A binder for this site on a bacterial PilZ domain-containing protein had to cover a chemically mixed surface. Its strands and loops present hydrophobic side chains among acidic, basic and amide groups, and burying the former risks stripping water from the latter without supplying new partners.

Target sequence: MQRRIFQRIQVDFKVRYFCGDNAYNGTVTDLSENGMFIDTTIDFPFDSNFKLVLPLNDEVINVSAIIKRVVKSKGIYNGIGVELVNLPENYLQFVNKLRLT

Starting design, a 74-residue minibinder: MKKFKEFSEDAKEGILLWIAYEIRQKYGISKEYLESIAEEIKEFASKNYSLDDYESIDKLADELGKKLKKELEQ

Folding the sequences together gives this model.
């Protein structure tokens, strides 16, 4: 079985994510079945757990994520790479639809 | 267009999480209070359509937040 999770799809989706007692906004710039990159200026500890809520016309995706990568350029925070856990079926269907376009 | 009850349980949880955080941030209502009225929040959400974009969820949270703020001041 070939792992298709390596190929990222370029997107531009706004997302709200929740960590601890706080809510944050970000932009998902690429994603796959098990991962996302989120453009944000908030600096989170490595391996932080949080929830992502992404409304996508007729669906609301609620998925858990773990920070696996922090990207900074010249000391400026640019975003986070997250691994998605507890992959809901509606998210996987959404990714599949994107791949078929 | 979906009513709140037509969403999956995971989607409902996400919508409710969003509403609760928005009310906490905008109206200063405590997490503990909102948890104590969780069923009332679900009932309020169930009266609405199209909770599948940012504007609709934020609008519901604003309406409920204003209602709760007024009730707590009485």
């Amino acid at each position: 079985m070939q792992r298709r999770i390596f190929q990222r799809i370029q997107v531009d989706f706004k997302v709200r994510y929740f960590c601890g007692d706080n809510a944050y906004n970000g932009t998902v710039t690429d994603l796959s079945e098990n991962g996302m990159f989120i453009d944000t200026t908030i600096d989170f500890p490595f391996d932080s757990n949080f929830k992502l809520v992404l409304p996508l016309n007729d669906e609301v995706i609620n998925v858990s994520a773990i920070i696996k990568r922090v990207v900074k350029s010249k000391g400026i925070y640019n975003g986070i790479g997250v691994e998605l856990v507890n992959l809901p079926e509606n998210y996987l269907q959404f990714v599949n639809k994107l791949r078929l376009t | 267009m979906k009513k709140f009850k037509e969403f999956s349980e995971d989607a409902k949880e996400g919508i409710l999480l969003w509403i609760a955080y928005e009310i906490r941030q905008k109206y200063g209502i405590s997490k503990e209070y909102l948890e104590s009225i969780a069923e009332e929040i679900k009932e309020f959400a169930s009266k609405n359509y199209s909770l599948d974009d940012y504007e609709s969820i934020d609008k519901l949270a604003d309406e409920l937040g204003k209602k709760l703020k007024k009730e707590l001041e009485q």

All structures were modelled, and each mutation's effect on binding was judged by a computed score for the interface, not by experiment.

At the outset, the binder's first helix lay along the target's strands, meeting Val60, Lys51, Val53, Phe18 and Arg16. The binder's third helix and the loop before it reached the target's Lys14, Val15, Pro55, Asn57 and Asp58. Each step mutated the parent, meaning the best design up to that point, and was compared with it. Mutations always refer to the binder.

## Step 1: position 15

Ile15Gly was predicted to impair binding severely. In the parent, this first-helix isoleucine rested against the target's Val60; with glycine, the binder could not be placed reliably. Glycine offers no side chain and tends to destabilize helices, so both packing and fold may have suffered. The mutation was dropped.

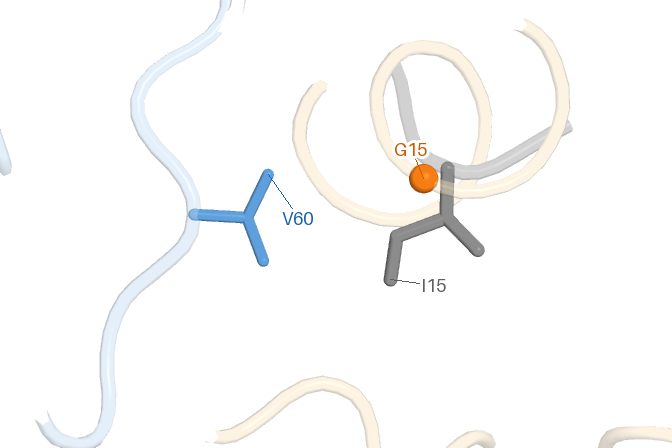
Ile15Gly near the target's Val60, with the old side chain in gray, the new in orange and target residues in blue. These views use one predicted model apiece and draw its polar contacts as dashes; the discussion ignores those that don't recur across predictions.

## Step 2: position 11

Ala11Ile gave a much poorer predicted binder and was discarded. Ala11, one helical turn from Ile15, also touched the target's Val60, and again the mutant had no dependable binding geometry. Although isoleucine is more hydrophobic, its branched side chain probably did not fit where a methyl group had sufficed.

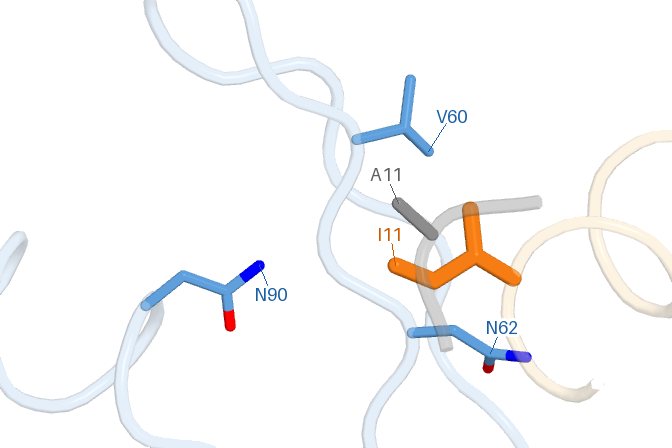
Ala11Ile with the target's Val60, Asn62 and Asn90.

## Step 3: position 22

Glu22Ala left the score about level, so the parent stood. The first-helix glutamate had formed a salt bridge with the target's Arg16, which alanine only grazed. An ion pair can contribute little when water solvates the separated charges nearly as well, and that may have applied here.

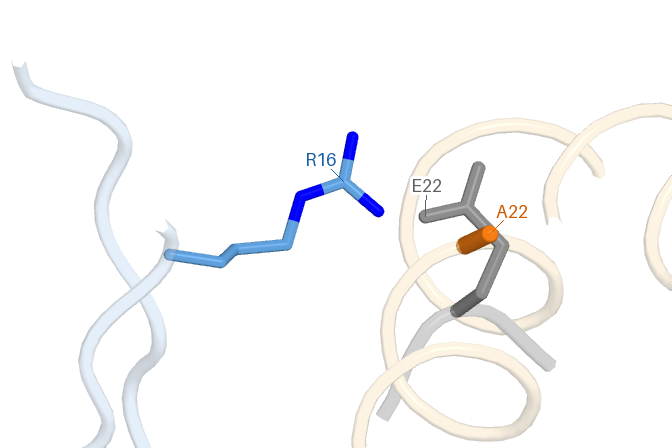
Glu22Ala and the target's Arg16.

## Step 4: position 10

Asp10Asn was predicted to improve binding and became the parent. In the first helix, Asp10 had hydrogen-bonded to the target's Asn62 through its own backbone. Asparagine kept that bond, lay closer against Asn62 and added hydrogen bonds to both its backbone and side chain. An amide can donate as well as accept, unlike a carboxylate, which plausibly explained the gain. Elsewhere, the binder's Tyr54 lost a hydrogen bond to the backbone of target Lys14.

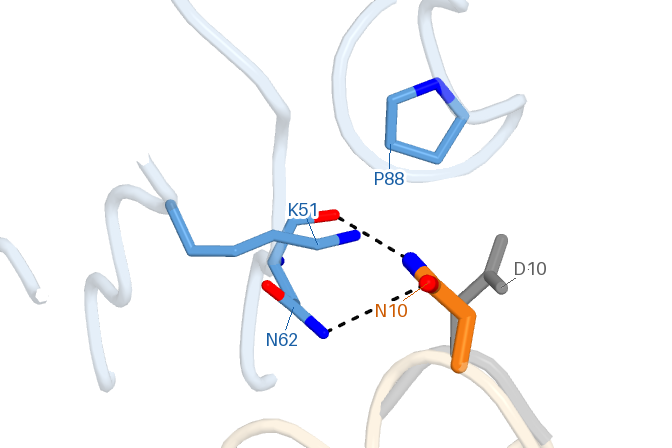
Asp10Asn with the target's Lys51, Asn62 and Pro88.

## Step 5: position 31

Lys31Asp was neither superior nor inferior by the score and was not kept. Lys31, on the second helix, had touched the target's Asp21 and formed a salt bridge with it, whereas aspartate made no persistent contact. Tolerance of a full charge reversal suggested that this pairing was peripheral.

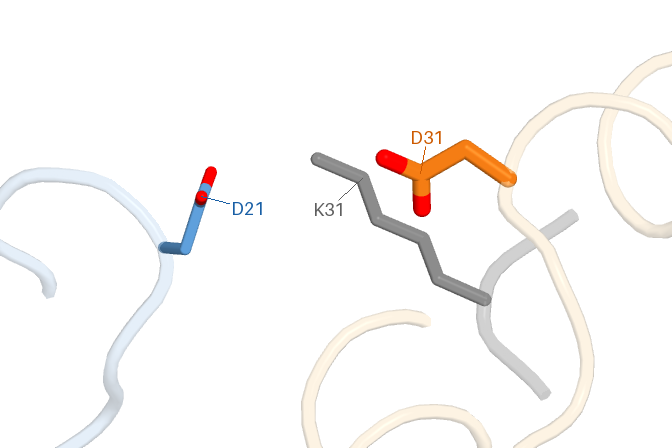
Lys31Asp and the target's Asp21.

## Step 6: position 54

Tyr54Trp produced a better predicted binder and was carried forward. In the parent, this third-helix tyrosine lay against only the target's Lys14. Tryptophan spread across Lys14, Val15, Arg16, Asn25 and Pro55, while the binder's Trp18 gained contact with target Phe18. The broader indole ring likely suited a patch formed by valine, proline and the aliphatic stems of two basic residues.

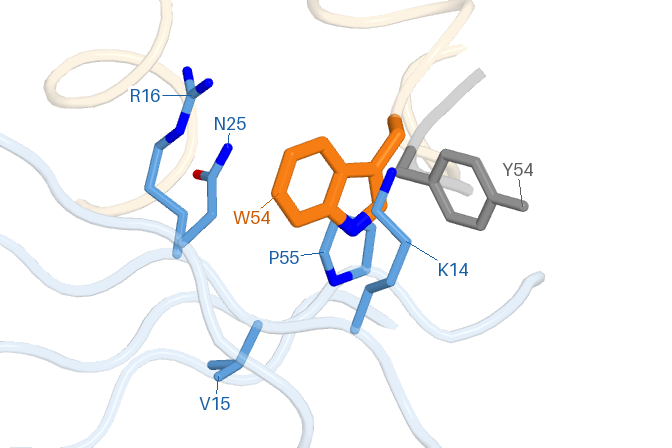
Tyr54Trp with the target's Lys14, Val15, Arg16, Asn25 and Pro55.

## Step 7: position 13

Glu13Lys made no appreciable difference to predicted binding, and the parent was retained. This first-helix glutamate had paired with the target's Lys51 in the starting design, but by now only brushed Lys51 and Asn62. Lysine brushed Asn62 alone. Contacts around target Asp21 also rearranged, with no evident net effect. Position 13 seemed too loosely engaged for its charge to matter.

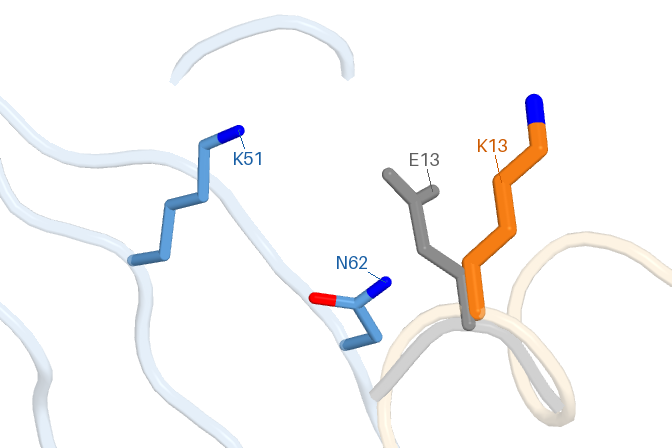
Glu13Lys near the target's Lys51 and Asn62.

## Step 8: position 17

Leu17Lys was far inferior by the score and was rejected. From the first helix, leucine had contacted the target's Phe18 and Lys51; lysine held only Phe18. The binder's Arg24 also lost its hydrogen bond to the backbone of target Asp21, and Trp54 lost contact with target Asn25. Putting a positive charge into a nonpolar contact, close to another lysine, probably incurred both desolvation and repulsion.

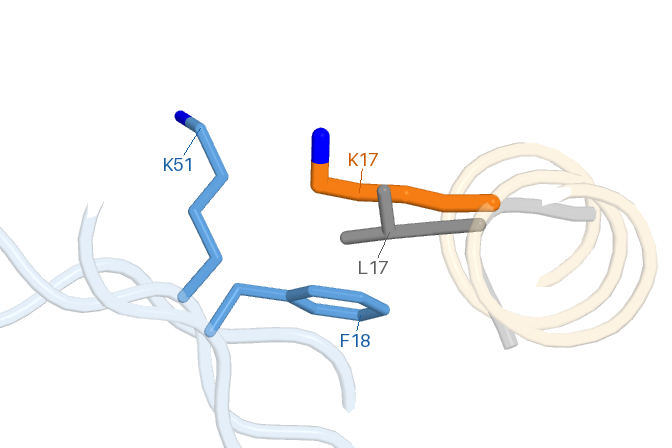
Leu17Lys with the target's Phe18 and Lys51.

## Step 9: positions 7 and 54

Phe7Lys+Trp54Pro was predicted to impair binding heavily, leaving the parent in place. Phe7, in the N-terminal loop, had covered the target's Glu59 and Val60, but lysine found no lasting partner. Proline at 54 retained only target Pro55 from the broad tryptophan patch. The binder's Lys2 also lost its contacts with the side chains of target Asp58 and Glu59. Losing two aromatic anchors was a likely cause, though their shares could not be separated.

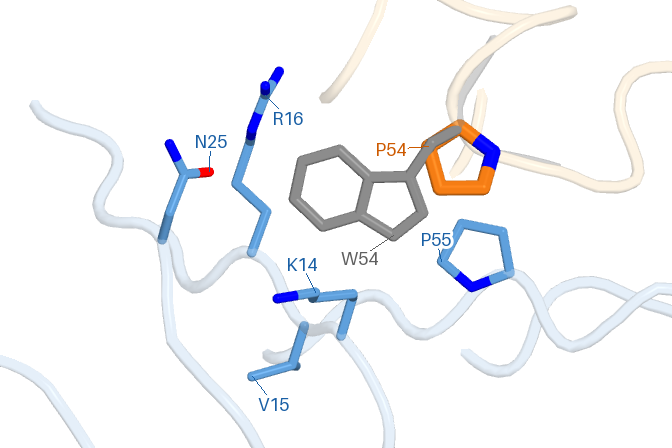
Trp54Pro with the target's Lys14, Val15, Arg16, Asn25 and Pro55.

## Step 10: positions 12 and 52

Lys12Gln+Asp52Trp was superior by the score, and both mutations entered the parent. Position 12, in the first helix, had no stable target contact before or after. Asp52, in the loop before the third helix, had touched the target's Asn57 and Asp58 and hydrogen-bonded to both, but placed its negative charge beside that of Asp58. Tryptophan remained against Asn57, with a backbone hydrogen bond to it, and left Asp58. Removing repulsion while holding Asn57 may have helped, although this step could not apportion credit between the mutations.

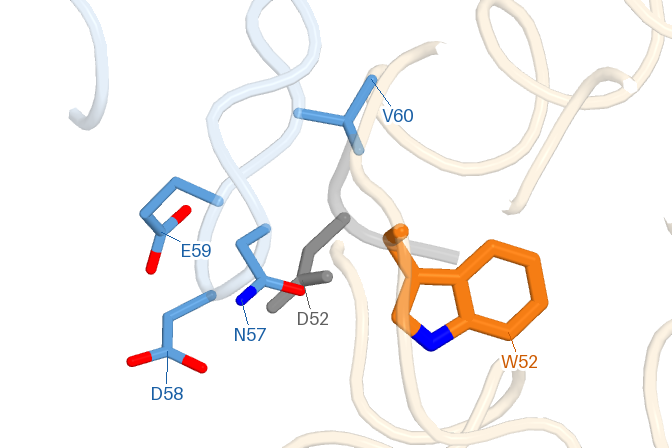
Asp52Trp with the target's Asn57, Asp58, Glu59 and Val60.

## Step 11: position 53

Asp53Met yielded a poorer predicted binder and was set aside. This loop aspartate had only skimmed the target's Pro55 and Asn57, and methionine skimmed Pro55 alone. Next door, however, the binder's Trp52 lost its backbone hydrogen bond to Asn57, and contacts around target Asp21 shifted. Asp53 may have helped to shape the loop, a role that its own faint contacts would not reveal.

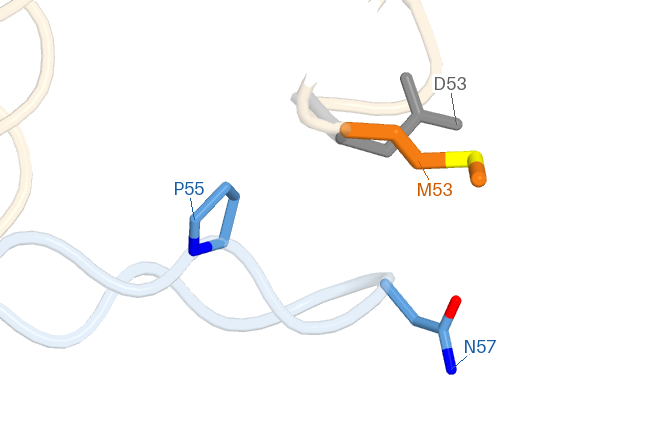
Asp53Met near the target's Pro55 and Asn57.

## Step 12: position 24

With Arg24Met, predicted binding was essentially unchanged, and arginine stayed. In the first helix, it had touched the target's Asp21 and hydrogen-bonded to that residue's backbone. Methionine preserved the contact without the bond. The binder's Tyr21 gained a hydrogen bond to the backbone of target Gly20, and Asn10 gained one to target Asn62, while Lys2 lost its salt bridge to target Glu59. These exchanges may have roughly cancelled.

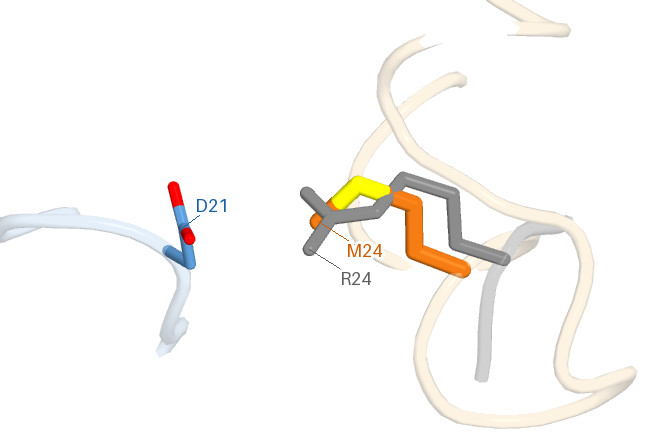
Arg24Met and the target's Asp21.

## Step 13: position 52

Trp52His was inferior by the score and was not adopted. Histidine gave up both the packing and the backbone hydrogen bond that tryptophan had made with the target's Asn57, and leaned on target Asp58 instead. Since histidine carries no negative charge either, avoiding repulsion was apparently not enough; engagement with Asn57 seemed to matter too.

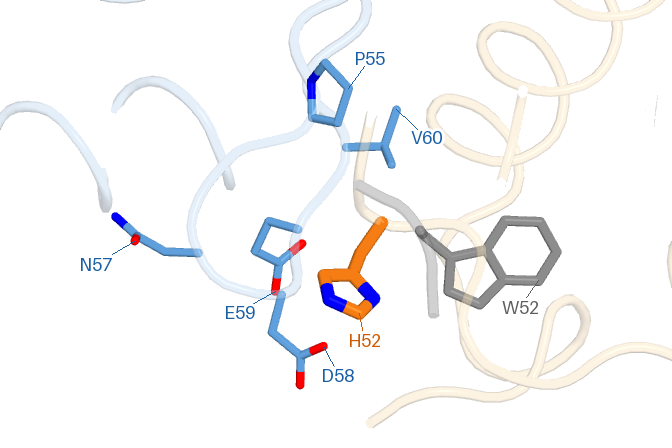
Trp52His with the target's Pro55, Asn57, Asp58, Glu59 and Val60.

## Step 14: positions 11 and 51

Ala11Pro+Leu51Ile made a far poorer predicted binder, and neither mutation was kept. Position 11 traded its contact with the target's Val60 for a backbone hydrogen bond to Asn62. In the loop, Ile51 pressed against target Asn57, which leucine had scarcely reached. The binder also shifted: its Phe7 moved from target Glu59 toward Lys51 and Asn62, and its Lys2 lost bonds to target Asp58 and Glu59. Proline may have distorted the first helix, consistent with the sensitivity of position 11 in step 2, but an effect of Ile51 could not be excluded.

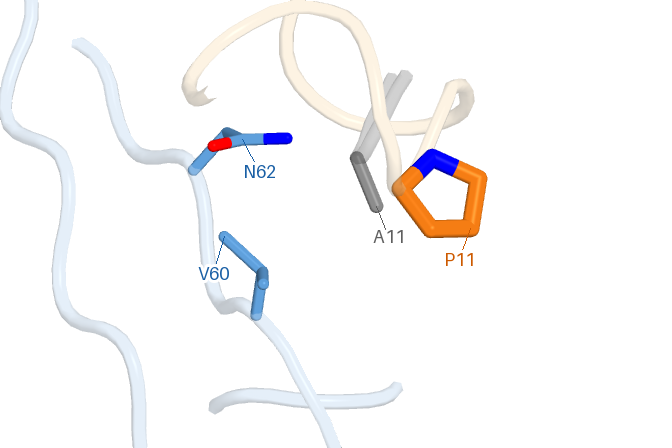
Ala11Pro with the target's Val60 and Asn62.

## Step 15: position 13

Glu13Asp scored about the same as the parent, which was retained. Glutamate had made glancing contact with the target's Lys51 and Asn62, and the shorter aspartate with Asn62 only. As with lysine here, bonds around target Asp21 were reshuffled. Neither length nor charge appeared important among the residues tried at this position.

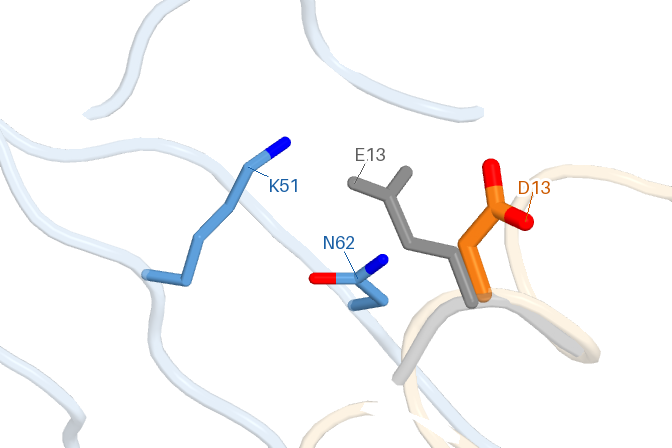
Glu13Asp near the target's Lys51 and Asn62.

## Step 16: position 22

Glu22Ala, now made in a later parent, was again neutral for predicted binding and was not carried forward. The salt bridge to the target's Arg16 disappeared, and alanine made no sustained contact. This time the binder's own Asp58 paired with Arg16, possibly compensating for the loss.

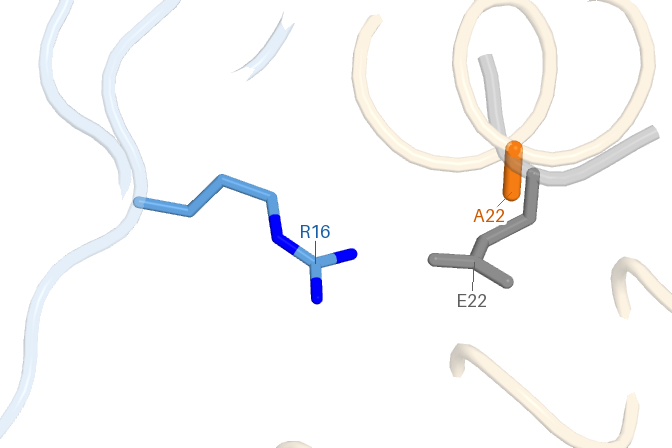
Glu22Ala and the target's Arg16.

## Step 17: positions 52 and 53

Trp52Asp+Asp53Asn was predicted to impair binding, so the parent stood. Asp52 lay against the target's Asn57 and hydrogen-bonded to it backbone to backbone, but brought back the like-charge approach to target Asp58. Asn53 just reached target Pro55 and lost the parent's faint contact with Asn57. Renewed repulsion would fit step 10, yet replacing Asp53 had also been unfavorable in step 11, so either mutation could have contributed.

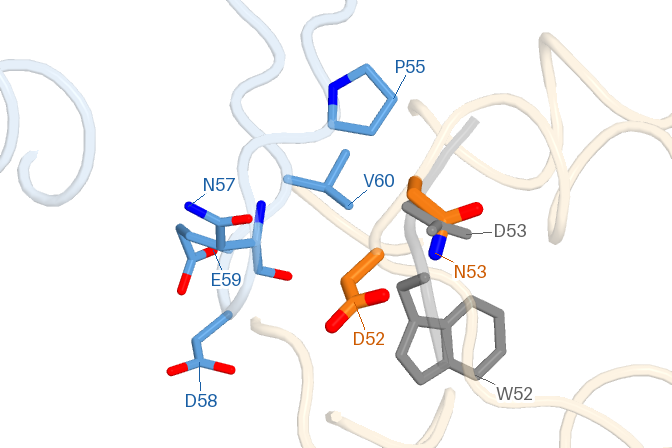
Trp52Asp+Asp53Asn with the target's Pro55, Asn57, Asp58, Glu59 and Val60.

## The resulting design

The best design came from step 10 and carried Asp10Asn+Lys12Gln+Asp52Trp+Tyr54Trp. It was a far better predicted binder than the starting design, and its interface was modelled with confidence.

Final sequence: MKKFKEFSENAQEGILLWIAYEIRQKYGISKEYLESIAEEIKEFASKNYSLWDWESIDKLADELGKKLKKELEQ

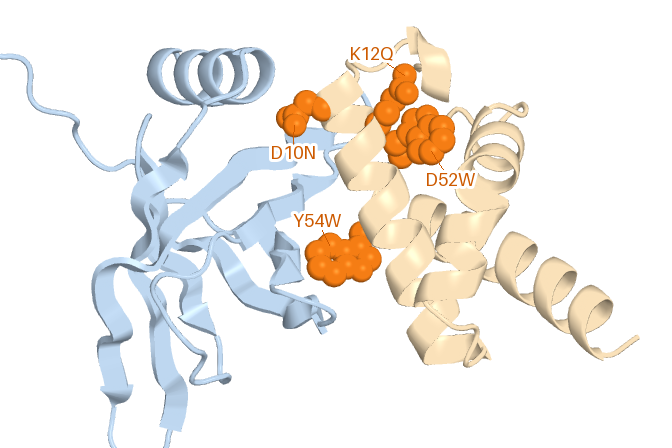
The whole final complex, with the target in pale blue, the binder in pale orange and side chains that differ from the start as orange spheres.

## What this target wants

The predictions favored closely fitted nonpolar contacts along the first helix: a small Ala11 and a hydrophobic Ile15 against the target's Val60, and Leu17 against its Phe18 and Lys51. They also favored an amide at binder position 10 for target Asn62, and tryptophan at 54 across the target's Lys14, Val15, Arg16, Asn25 and Pro55. The binder's Phe7, Trp18, Tyr21 and Ile57 completed the modelled packing, though none was tested alone. In the loop, the preferred pair was Trp52, holding target Asn57 without an acid beside target Asp58, and Asp53.

The charged side chains at binder positions 13, 22, 24 and 31 could each be replaced with little predicted effect. The predictions argued against bulk at 11, glycine at 15, lysine at 17, histidine at 52 and methionine at 53. On the weaker evidence of paired mutations, they also disfavored proline at 11 or 54, lysine at 7 and an acid at 52.